Recognition of an anti-sigma factor antagonist by a helical minibinder

The target was an anti-sigma factor antagonist from the bacterial family Micromonosporaceae, possibly a single domain of the full protein. Its binding site was a mostly helical surface in the C-terminal half of the chain, where nonpolar side chains lay among polar and charged ones.

Target sequence: MTDGRWEMSPDLESTAAELSLTVVRDGAEVRVAADGEVDMSTADSLRDCLDELLDQKPEKVVVDLAGVTFLDSSGIATLVRAYNRAINQGAGLNVVNCQANVRRVLELTGLLAVMTEGT

Starting sequence of the 82-residue minibinder: RFKRYLELFKKVTDKDEKRELMVEILDEMEEIFDRRLKRGEEEGDSELLAVVEIFKDLVEEADEEDFEVVVIVFEIFIDLIN

Computed backbone of the complex, before any changes:
């Protein structure tokens, strides 16, 4: 019974969004799994992570959004920046496992088409 | 309707002019989608309005290097809603 809850207490704590990032390397591919919310308060954390990974010149970056429950314009801008860096250095960047609401936003903005074709 | 916007947008090559044109197109899309939503004509217009807001924020937030990708995805967006 591991449904991902850590004792959901209704006592609201800080209003800051939280984002957790896990990096796995597999040869020339790197994968970053994001868990939480990507918004104005957390997007810099994702940006710094992706910048650091791209500095290492991978052939491909996979952004796993399975745990992302919310993605706003700050998160979109972060993905755009990372994608631009990847193509400029001859690498690929893909997103995978989007939840339905996030997938719909990426689809409507055109980012899903760009980030799932693979270069 | 939006097909004409795409054709005009592709012809402009100056980045500052493209940015200004993108804002003008987004403002018009917002007006169209808001009017359609109020009339109950299409159910997806609230999602399209949210996307318009995202593009407006992207235009303001992206630096010049990142704007080239914003242009690419905006052109895809216009194609999708045609």
């Amino acid at each position: 019974m591991t449904d991902g809850r850590w004792e959901m207490s209704p006592d609201l704590e800080s209003t800051a969004a939280e984002l957790s990032l896990t990096v796995v390397r597999d040869g020339a591919e790197v994968r970053v799994a994001a868990d939480g919310e990507v918004d104005m308060s957390t997007a810099d954390s994702l940006r710094d992570c992706l910048d650091e990974l791209l500095d290492q010149k991978p052939e491909k970056v996979v952004v796993d959004l399975a745990g992302v429950t919310f993605l706003d314009s700050s998160g979109i801008a972060t993905l755009v920046r990372a994608y631009n860096r990847a193509i400029n250095q001859g690498a690929g960047l893909n997103v995978v496992n989007c939840q339905a609401n996030v997938r719909r936003v990426l689809e409507l903005t055109g980012l899903l088409a760009v980030m799932t074709e693979g270069t | 309707r939006f097909k004409r916007y795409l054709e005009l947008f592709k012809k402009v090559t100056d980045k500052d002019e493209k940015r200004e044109l993108m804002v003008e197109i987004l403002d018009e899309m917002e007006e169209i989608f808001d009017r359609r939503l109020k009339r109950g004509e299409e159910e997806g217009d609230s999602e399209l309005l949210a996307v318009v807001e995202i593009f407006k924020d992207l235009v303001e937030e992206a630096d010049e290097e990142d704007f080239e990708v914003v242009v690419i995805v905006f052109e895809i967006f216009i194609d999708l809603i045609n």

All structures and binding effects described here were computed, and none was measured.

The starting design met the site with its third helix, which lay against the target's Ser73, Ile76, Ala77, Arg104, Leu108 and Thr109, and its fourth, which reached Val80, Arg81, Tyr83, Asn84, Gly110 and Leu111. Every mutation was made in the binder, and each variant was built from and compared with the incumbent, the best design up to that point.

The first variant combined Asp66 to Glu with Leu80 to Glu, both in helix 4. Asp66 had rested against the target's Arg81, while Leu80 had only grazed its Glu107, Leu108 and Gly110. With both mutations engineered in, the binder was predicted to be an essentially unchanged partner, and the starting design stayed. Glu66 formed a salt bridge with Arg81, whereas Glu80 found no lasting contact. The new ion pair brought no net benefit in this combination.

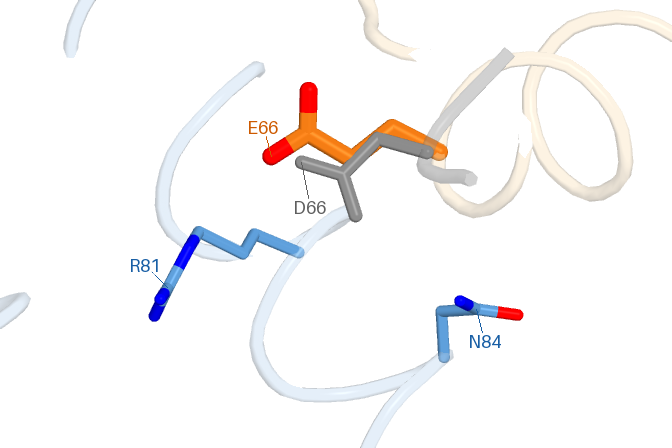
Asp66 to Glu beside the target's Arg81 and Asn84, with the old side chain gray, the new one orange and target residues blue. Dashes in these pictures mark polar contacts in a single prediction; some don't hold up in repeat predictions, and the text doesn't count them.

The next variant changed Phe55, which lay against the target's Thr109 from helix 3, to Leu. Per the model, this probably impaired recognition. The complex could not be placed with confidence, so no new contacts could be read. Leucine is nonpolar but smaller, and may have failed to fill the space of the flat ring.

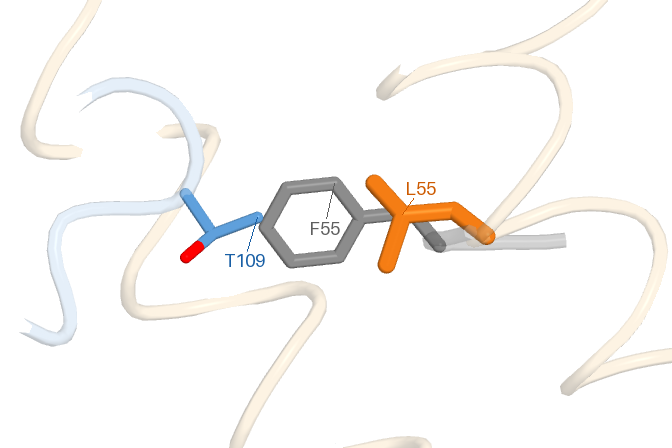
Phe55 to Leu, with the target's Thr109.

Asp66 to Glu was then tried alone, again replacing the aspartate that touched the target's Arg81. With this mutation included, the binder was predicted to underperform the incumbent. No reliable binding mode emerged, and the contacts did not explain why the same glutamate had been tolerated alongside Glu80.

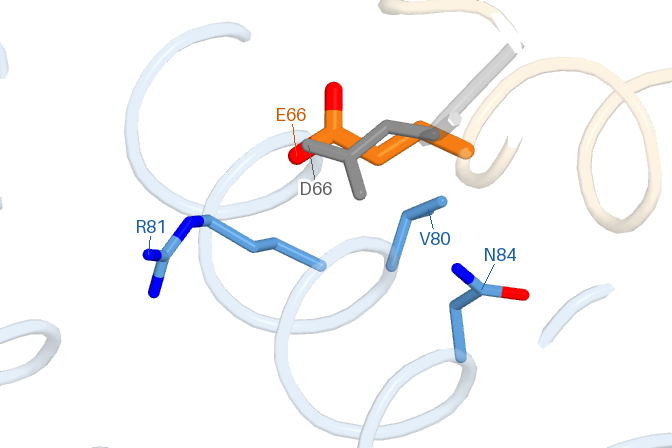
Asp66 to Glu, with the target's Val80, Arg81 and Asn84.

Phe77, in helix 4, made only glancing contact with the target's Leu108 and Thr109, and was mutated to Gln. This variant was expected to bind less avidly than the incumbent, and its position on the target was uncertain. A residue that scarcely meets the target can still support the helices that do, and a polar amide may have served that role poorly.

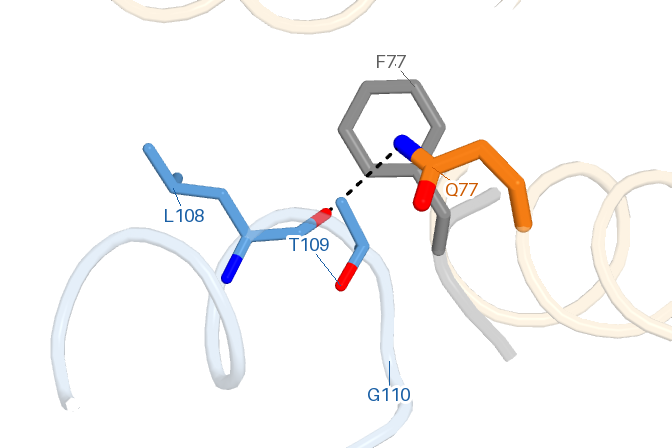
Phe77 to Gln, with the target's Leu108, Thr109 and Gly110.

The same Phe77, at the edge of the target's Leu108 and Thr109, was next changed to Tyr. The mutation was expected to lower affinity, and again the docking was unresolved. Tyrosine keeps the ring and adds only a hydroxyl, so the two substitutions together suggested a position unsuited to polar groups.

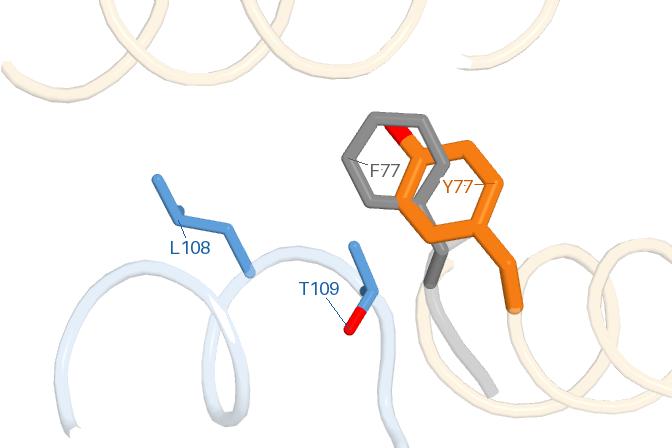
Phe77 to Tyr, with the target's Leu108 and Thr109.

Ile54 to Met altered a helix 3 residue nestled among the target's Ser73, Ile76 and Thr109. With methionine engineered in, the binder was predicted to be a looser partner, with no dependable arrangement on the target. The compact, branched isoleucine probably fitted this spot better than a long, flexible chain.

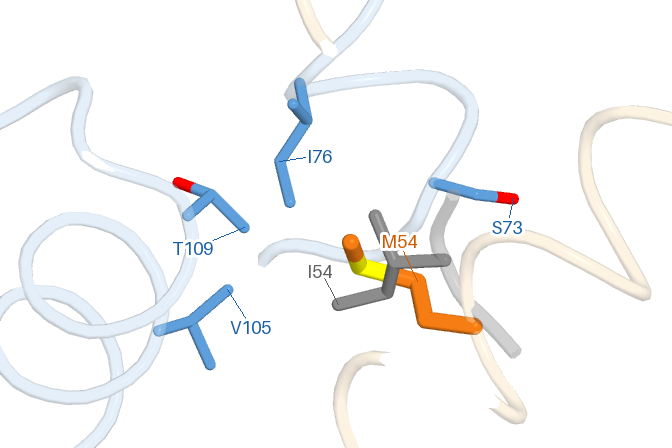
Ile54 to Met, with the target's Ser73, Ile76, Val105 and Thr109.

Another variant paired Val51 to His with Glu65 to Thr. Val51 had touched the target's Leu108 and Thr109, and Glu65 had made a backbone hydrogen bond with its Asn84. According to the model, the pair probably weakened recognition, and no trustworthy complex was obtained. A bulky, polar imidazole may have suited the surface at Leu108 poorly, but neither mutation was tested alone.

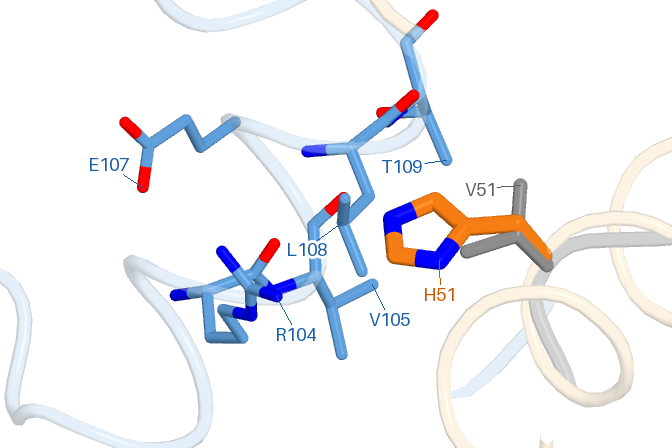
Val51 to His, laid onto the earlier design's pose, with the target's Arg104, Val105, Leu108 and Thr109.

Glu65, with its backbone hydrogen bond to the target's Asn84, was then mutated to Ser. Carrying this mutation, the binder was predicted to outbind the starting design, and it became the incumbent. Ser65 kept the same bond and added no other, so the contacts did not account for the gain.

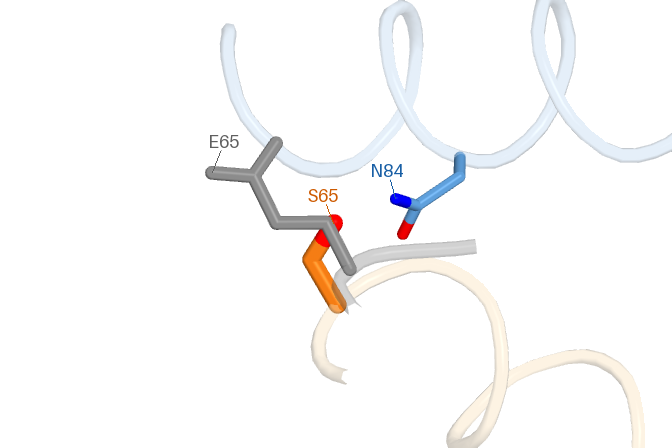
Glu65 to Ser, with the target's Asn84.

On the Ser65 background, Glu47 in helix 3 was changed to Ala. The glutamate had formed a salt bridge with the target's Arg104 and leaned on its Leu108. The variant was expected to bind far less avidly than the incumbent, and could not be docked convincingly. Alanine has neither the charge nor the reach of glutamate, which suggested that the ion pair anchored this end of the interface.

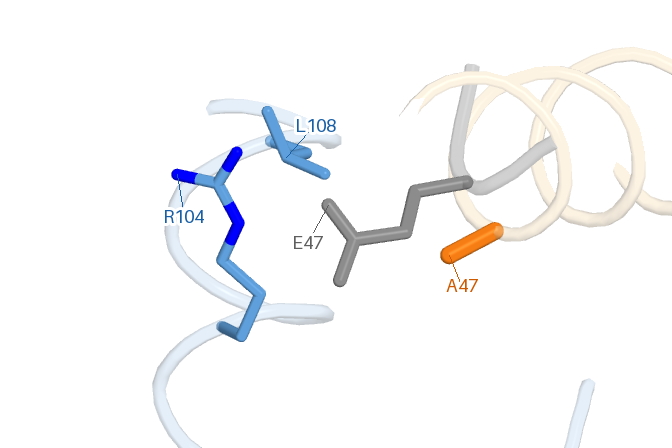
Glu47 to Ala, laid onto the earlier design's pose, with the target's Arg104 and Leu108.

Phe55 to Met offered the target's Thr109 a flexible thioether in place of the ring that had lain against it. This was expected to lower affinity sharply, and the binding mode was left in doubt. As with leucine, nonpolar character alone seemed insufficient to replace the rigid aromatic group.

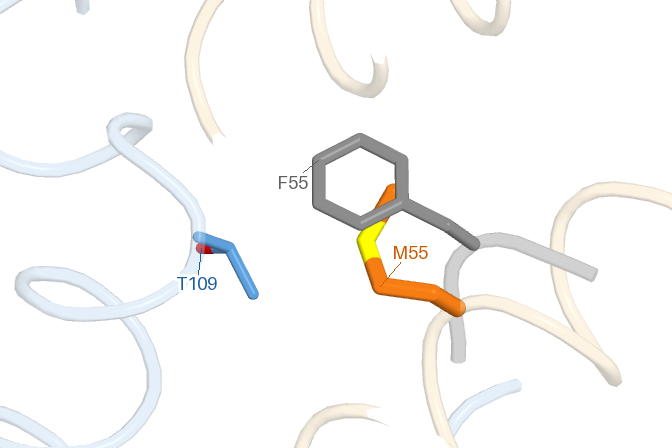
Phe55 to Met, with the target's Thr109.

Ile72 to Arg and Leu80 to Gln were introduced together in helix 4. Ile72 had only brushed the target's Val114, and Leu80 its Glu107 and Leu108. With both in place, the binder was predicted to be a much tighter partner, and this variant became the incumbent. Arg72 lay along Val114 and formed a salt bridge with the target's Glu117, while Gln80 hydrogen-bonded to the backbone of Glu107 and Leu108. Glutamine's amide can donate hydrogen bonds to carbonyls exposed at a helix end, which the glutamate tried earlier could not. Both new interactions plausibly helped, although their shares could not be separated.

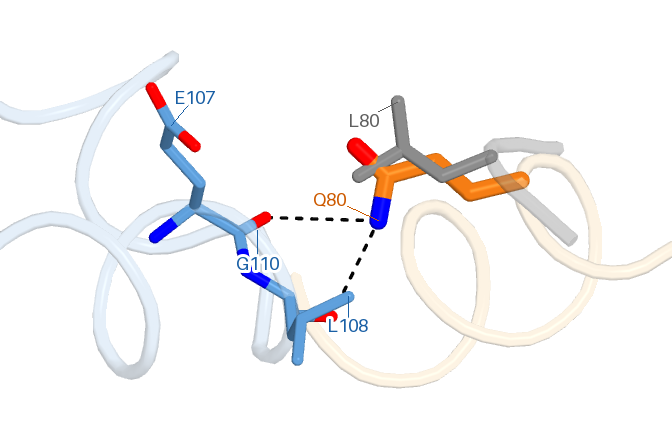
Leu80 to Gln, with the target's Glu107, Leu108 and Gly110.

Glu61, a helix 3 residue in faint contact with the target's Ala77, was next mutated to Met. Per the model, this probably enhanced recognition, and Met61 was carried forward with Ser65, Arg72 and Gln80. The methionine spread over the target's Ser73, Ser74 and Ala77. These small residues offered no countercharge to a glutamate, and a long nonpolar chain probably covered them more favorably.

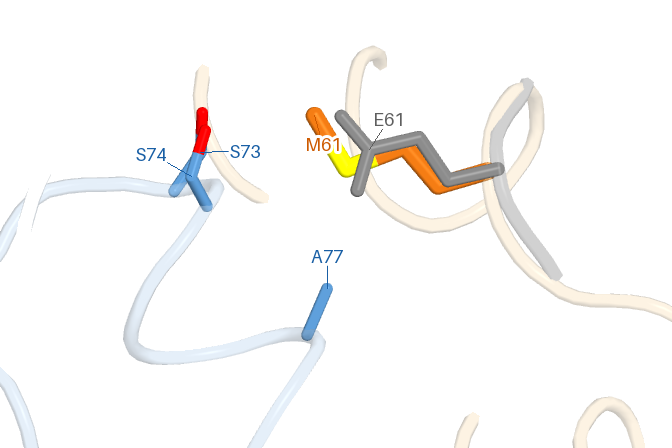
Glu61 to Met, with the target's Ser73, Ser74 and Ala77.

Val51 to Ile added a carbon to the side chain touching the target's Leu108 and Thr109. With it included, the binder was predicted to track the incumbent closely, and valine was retained. Ile51 kept both contacts and also reached the target's Val105. There was apparently room for the larger residue but little to gain from it.

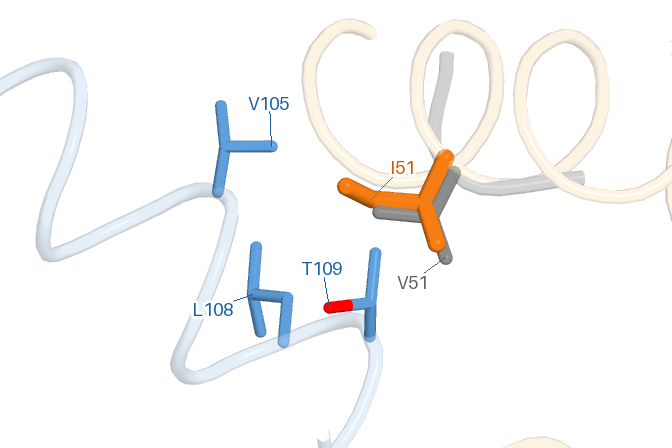
Val51 to Ile, with the target's Val105, Leu108 and Thr109.

Val51 to Ile was then combined with Phe55 to Val, changing two residues that met the target's Thr109, the first of them also touching Leu108. This binder was expected to bind far less avidly than the incumbent. Ile51 made the same contacts as when tried alone, and Val55 still reached Thr109. In helix 4, however, Arg72 lost a hydrogen bond it had made to the target's Tyr83, and Val73 came away from the target's Gly110 and Val114. Since Ile51 alone had been neutral, removal of the ring was the likely cause.

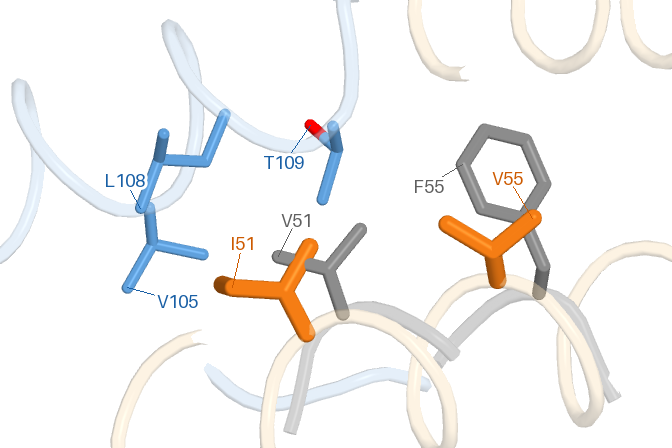
Val51 to Ile and Phe55 to Val, with the target's Val105, Leu108 and Thr109.

Phe55, still set against the target's Thr109, was also mutated singly to Ile. The mutation was expected to lower affinity greatly. Ile55 had no persistent contact with the target, and the binder's Arg72 and Val73 lost the same interactions as in the preceding variant. This recurrence suggested that the ring helped to seat helix 4 as well as covering Thr109, a role none of the aliphatic replacements had filled.

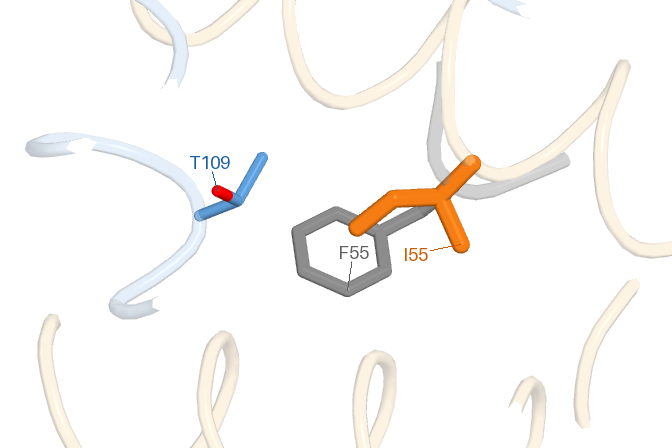
Phe55 to Ile, with the target's Thr109.

A further variant joined Asp66 to Lys with Arg72 to Tyr. In the incumbent, Asp66 touched the target's Arg81 and hydrogen-bonded to its Asn84, while Arg72 engaged its Tyr83, Val114 and Glu117. With these mutations engineered in, the binder was predicted to be a much looser partner, and its placement was unreliable. Lysine would bring a positive charge near Arg81, and tyrosine could not form the salt bridge with Glu117. Either or both could have been responsible.

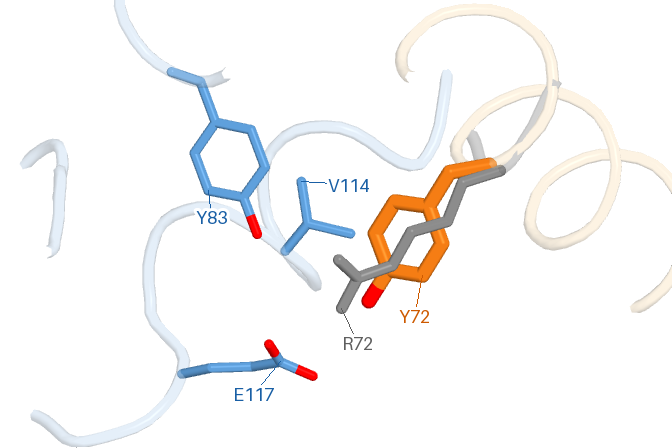
Arg72 to Tyr, laid onto the earlier design's pose, with the target's Tyr83, Val114 and Glu117.

Asp66 to Glu was revisited in the presence of Met61, Ser65, Arg72 and Gln80, with the aspartate contacting the target's Arg81 and Asn84. According to the model, the mutation probably enhanced recognition, and the variant became the incumbent. Glu66 lay against both residues and formed a salt bridge with Arg81. The neighboring Ser65 exchanged its backbone bond to Asn84 for side-chain hydrogen bonds to the target's Asn84 and Asn88. Glutamate had been unfavorable alone in the starting design, so its extra reach seemed useful only with suitable surroundings, perhaps including the serine.

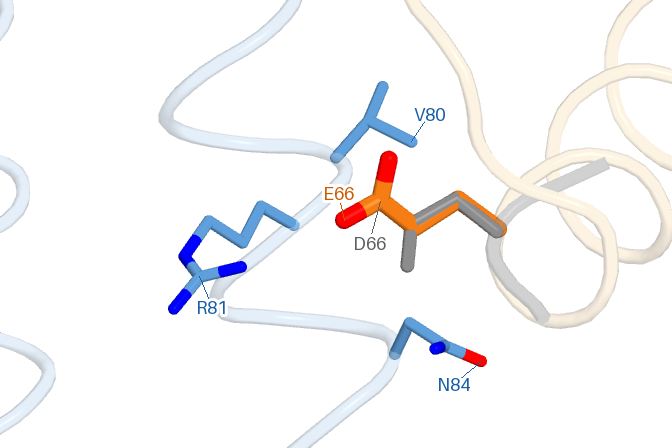
Asp66 to Glu, with the target's Val80, Arg81 and Asn84.

Leu58 to Ile and Met61 to Asn were made together in helix 3. Leu58 had lain against the target's Ile76 and Ala77, and Met61 against its Ser73 and Ala77. With the pair included, the binder was predicted to fall far short of the incumbent. Ile58 shifted from Ile76 toward the target's Val80, and Asn61 held no stable contact. In helix 4, Ser65 lost its bond to Asn84, Glu66 its packing against Arg81, and Val69 its contact with Val80. Altered branching, the loss of methionine's nonpolar cover, or both probably unsettled this end of the interface.

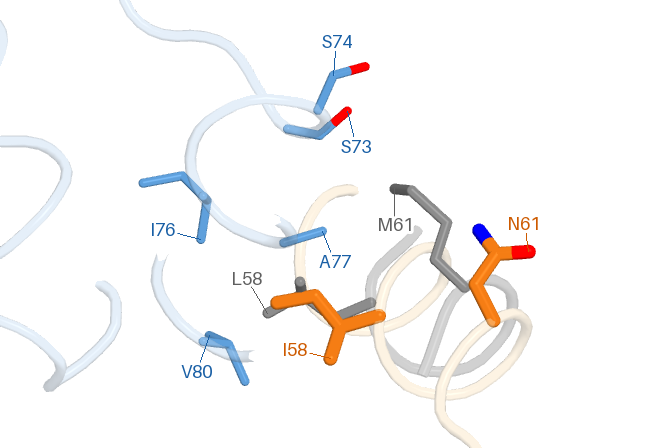
Leu58 to Ile and Met61 to Asn, with the target's Ser73, Ile76, Ala77 and Val80.

The best design overall therefore carried Glu61 to Met, Glu65 to Ser, Asp66 to Glu, Ile72 to Arg and Leu80 to Gln. It was predicted to bind far better than the starting design, and its interface was modelled with confidence.

Final sequence: RFKRYLELFKKVTDKDEKRELMVEILDEMEEIFDRRLKRGEEEGDSELLAVVEIFKDLVEMADESEFEVVVRVFEIFIDQIN

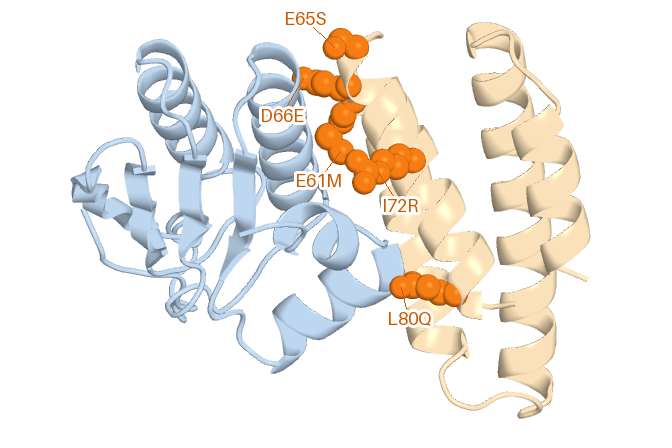
The whole final complex, with the target pale blue, the binder pale orange and the side chains that differ from the start as orange spheres.

For this target, the predictions favored a closely fitted nonpolar center. On the binder, that meant valine or isoleucine at 51, Ile54 and Phe55 around the target's Thr109, with Leu58 and Met61 over its Ala77. Phenylalanine was also preferred at binder position 77, despite its slight contact. The binder's Val69, Val73 and Ile76 completed the packing, and its Asp57 hydrogen-bonded to the target's Ser73, but these were never varied.

Around that center, the predictions favored complementary polar groups. Binder Glu47 paired with the target's Arg104, Arg72 with its Glu117, and Glu66 with its Arg81, the last helping only in the improved background. Ser65 suited the target's Asn84 and Asn88, and Gln80, introduced with Arg72, suited the backbone at Glu107 and Leu108. The changes to avoid were aliphatic residues at binder position 55, polar groups at 77, methionine at 54 and loss of the acid at 47. Histidine at 51 with threonine at 65, lysine at 66 with tyrosine at 72, and isoleucine at 58 with asparagine at 61 were disfavored as pairs.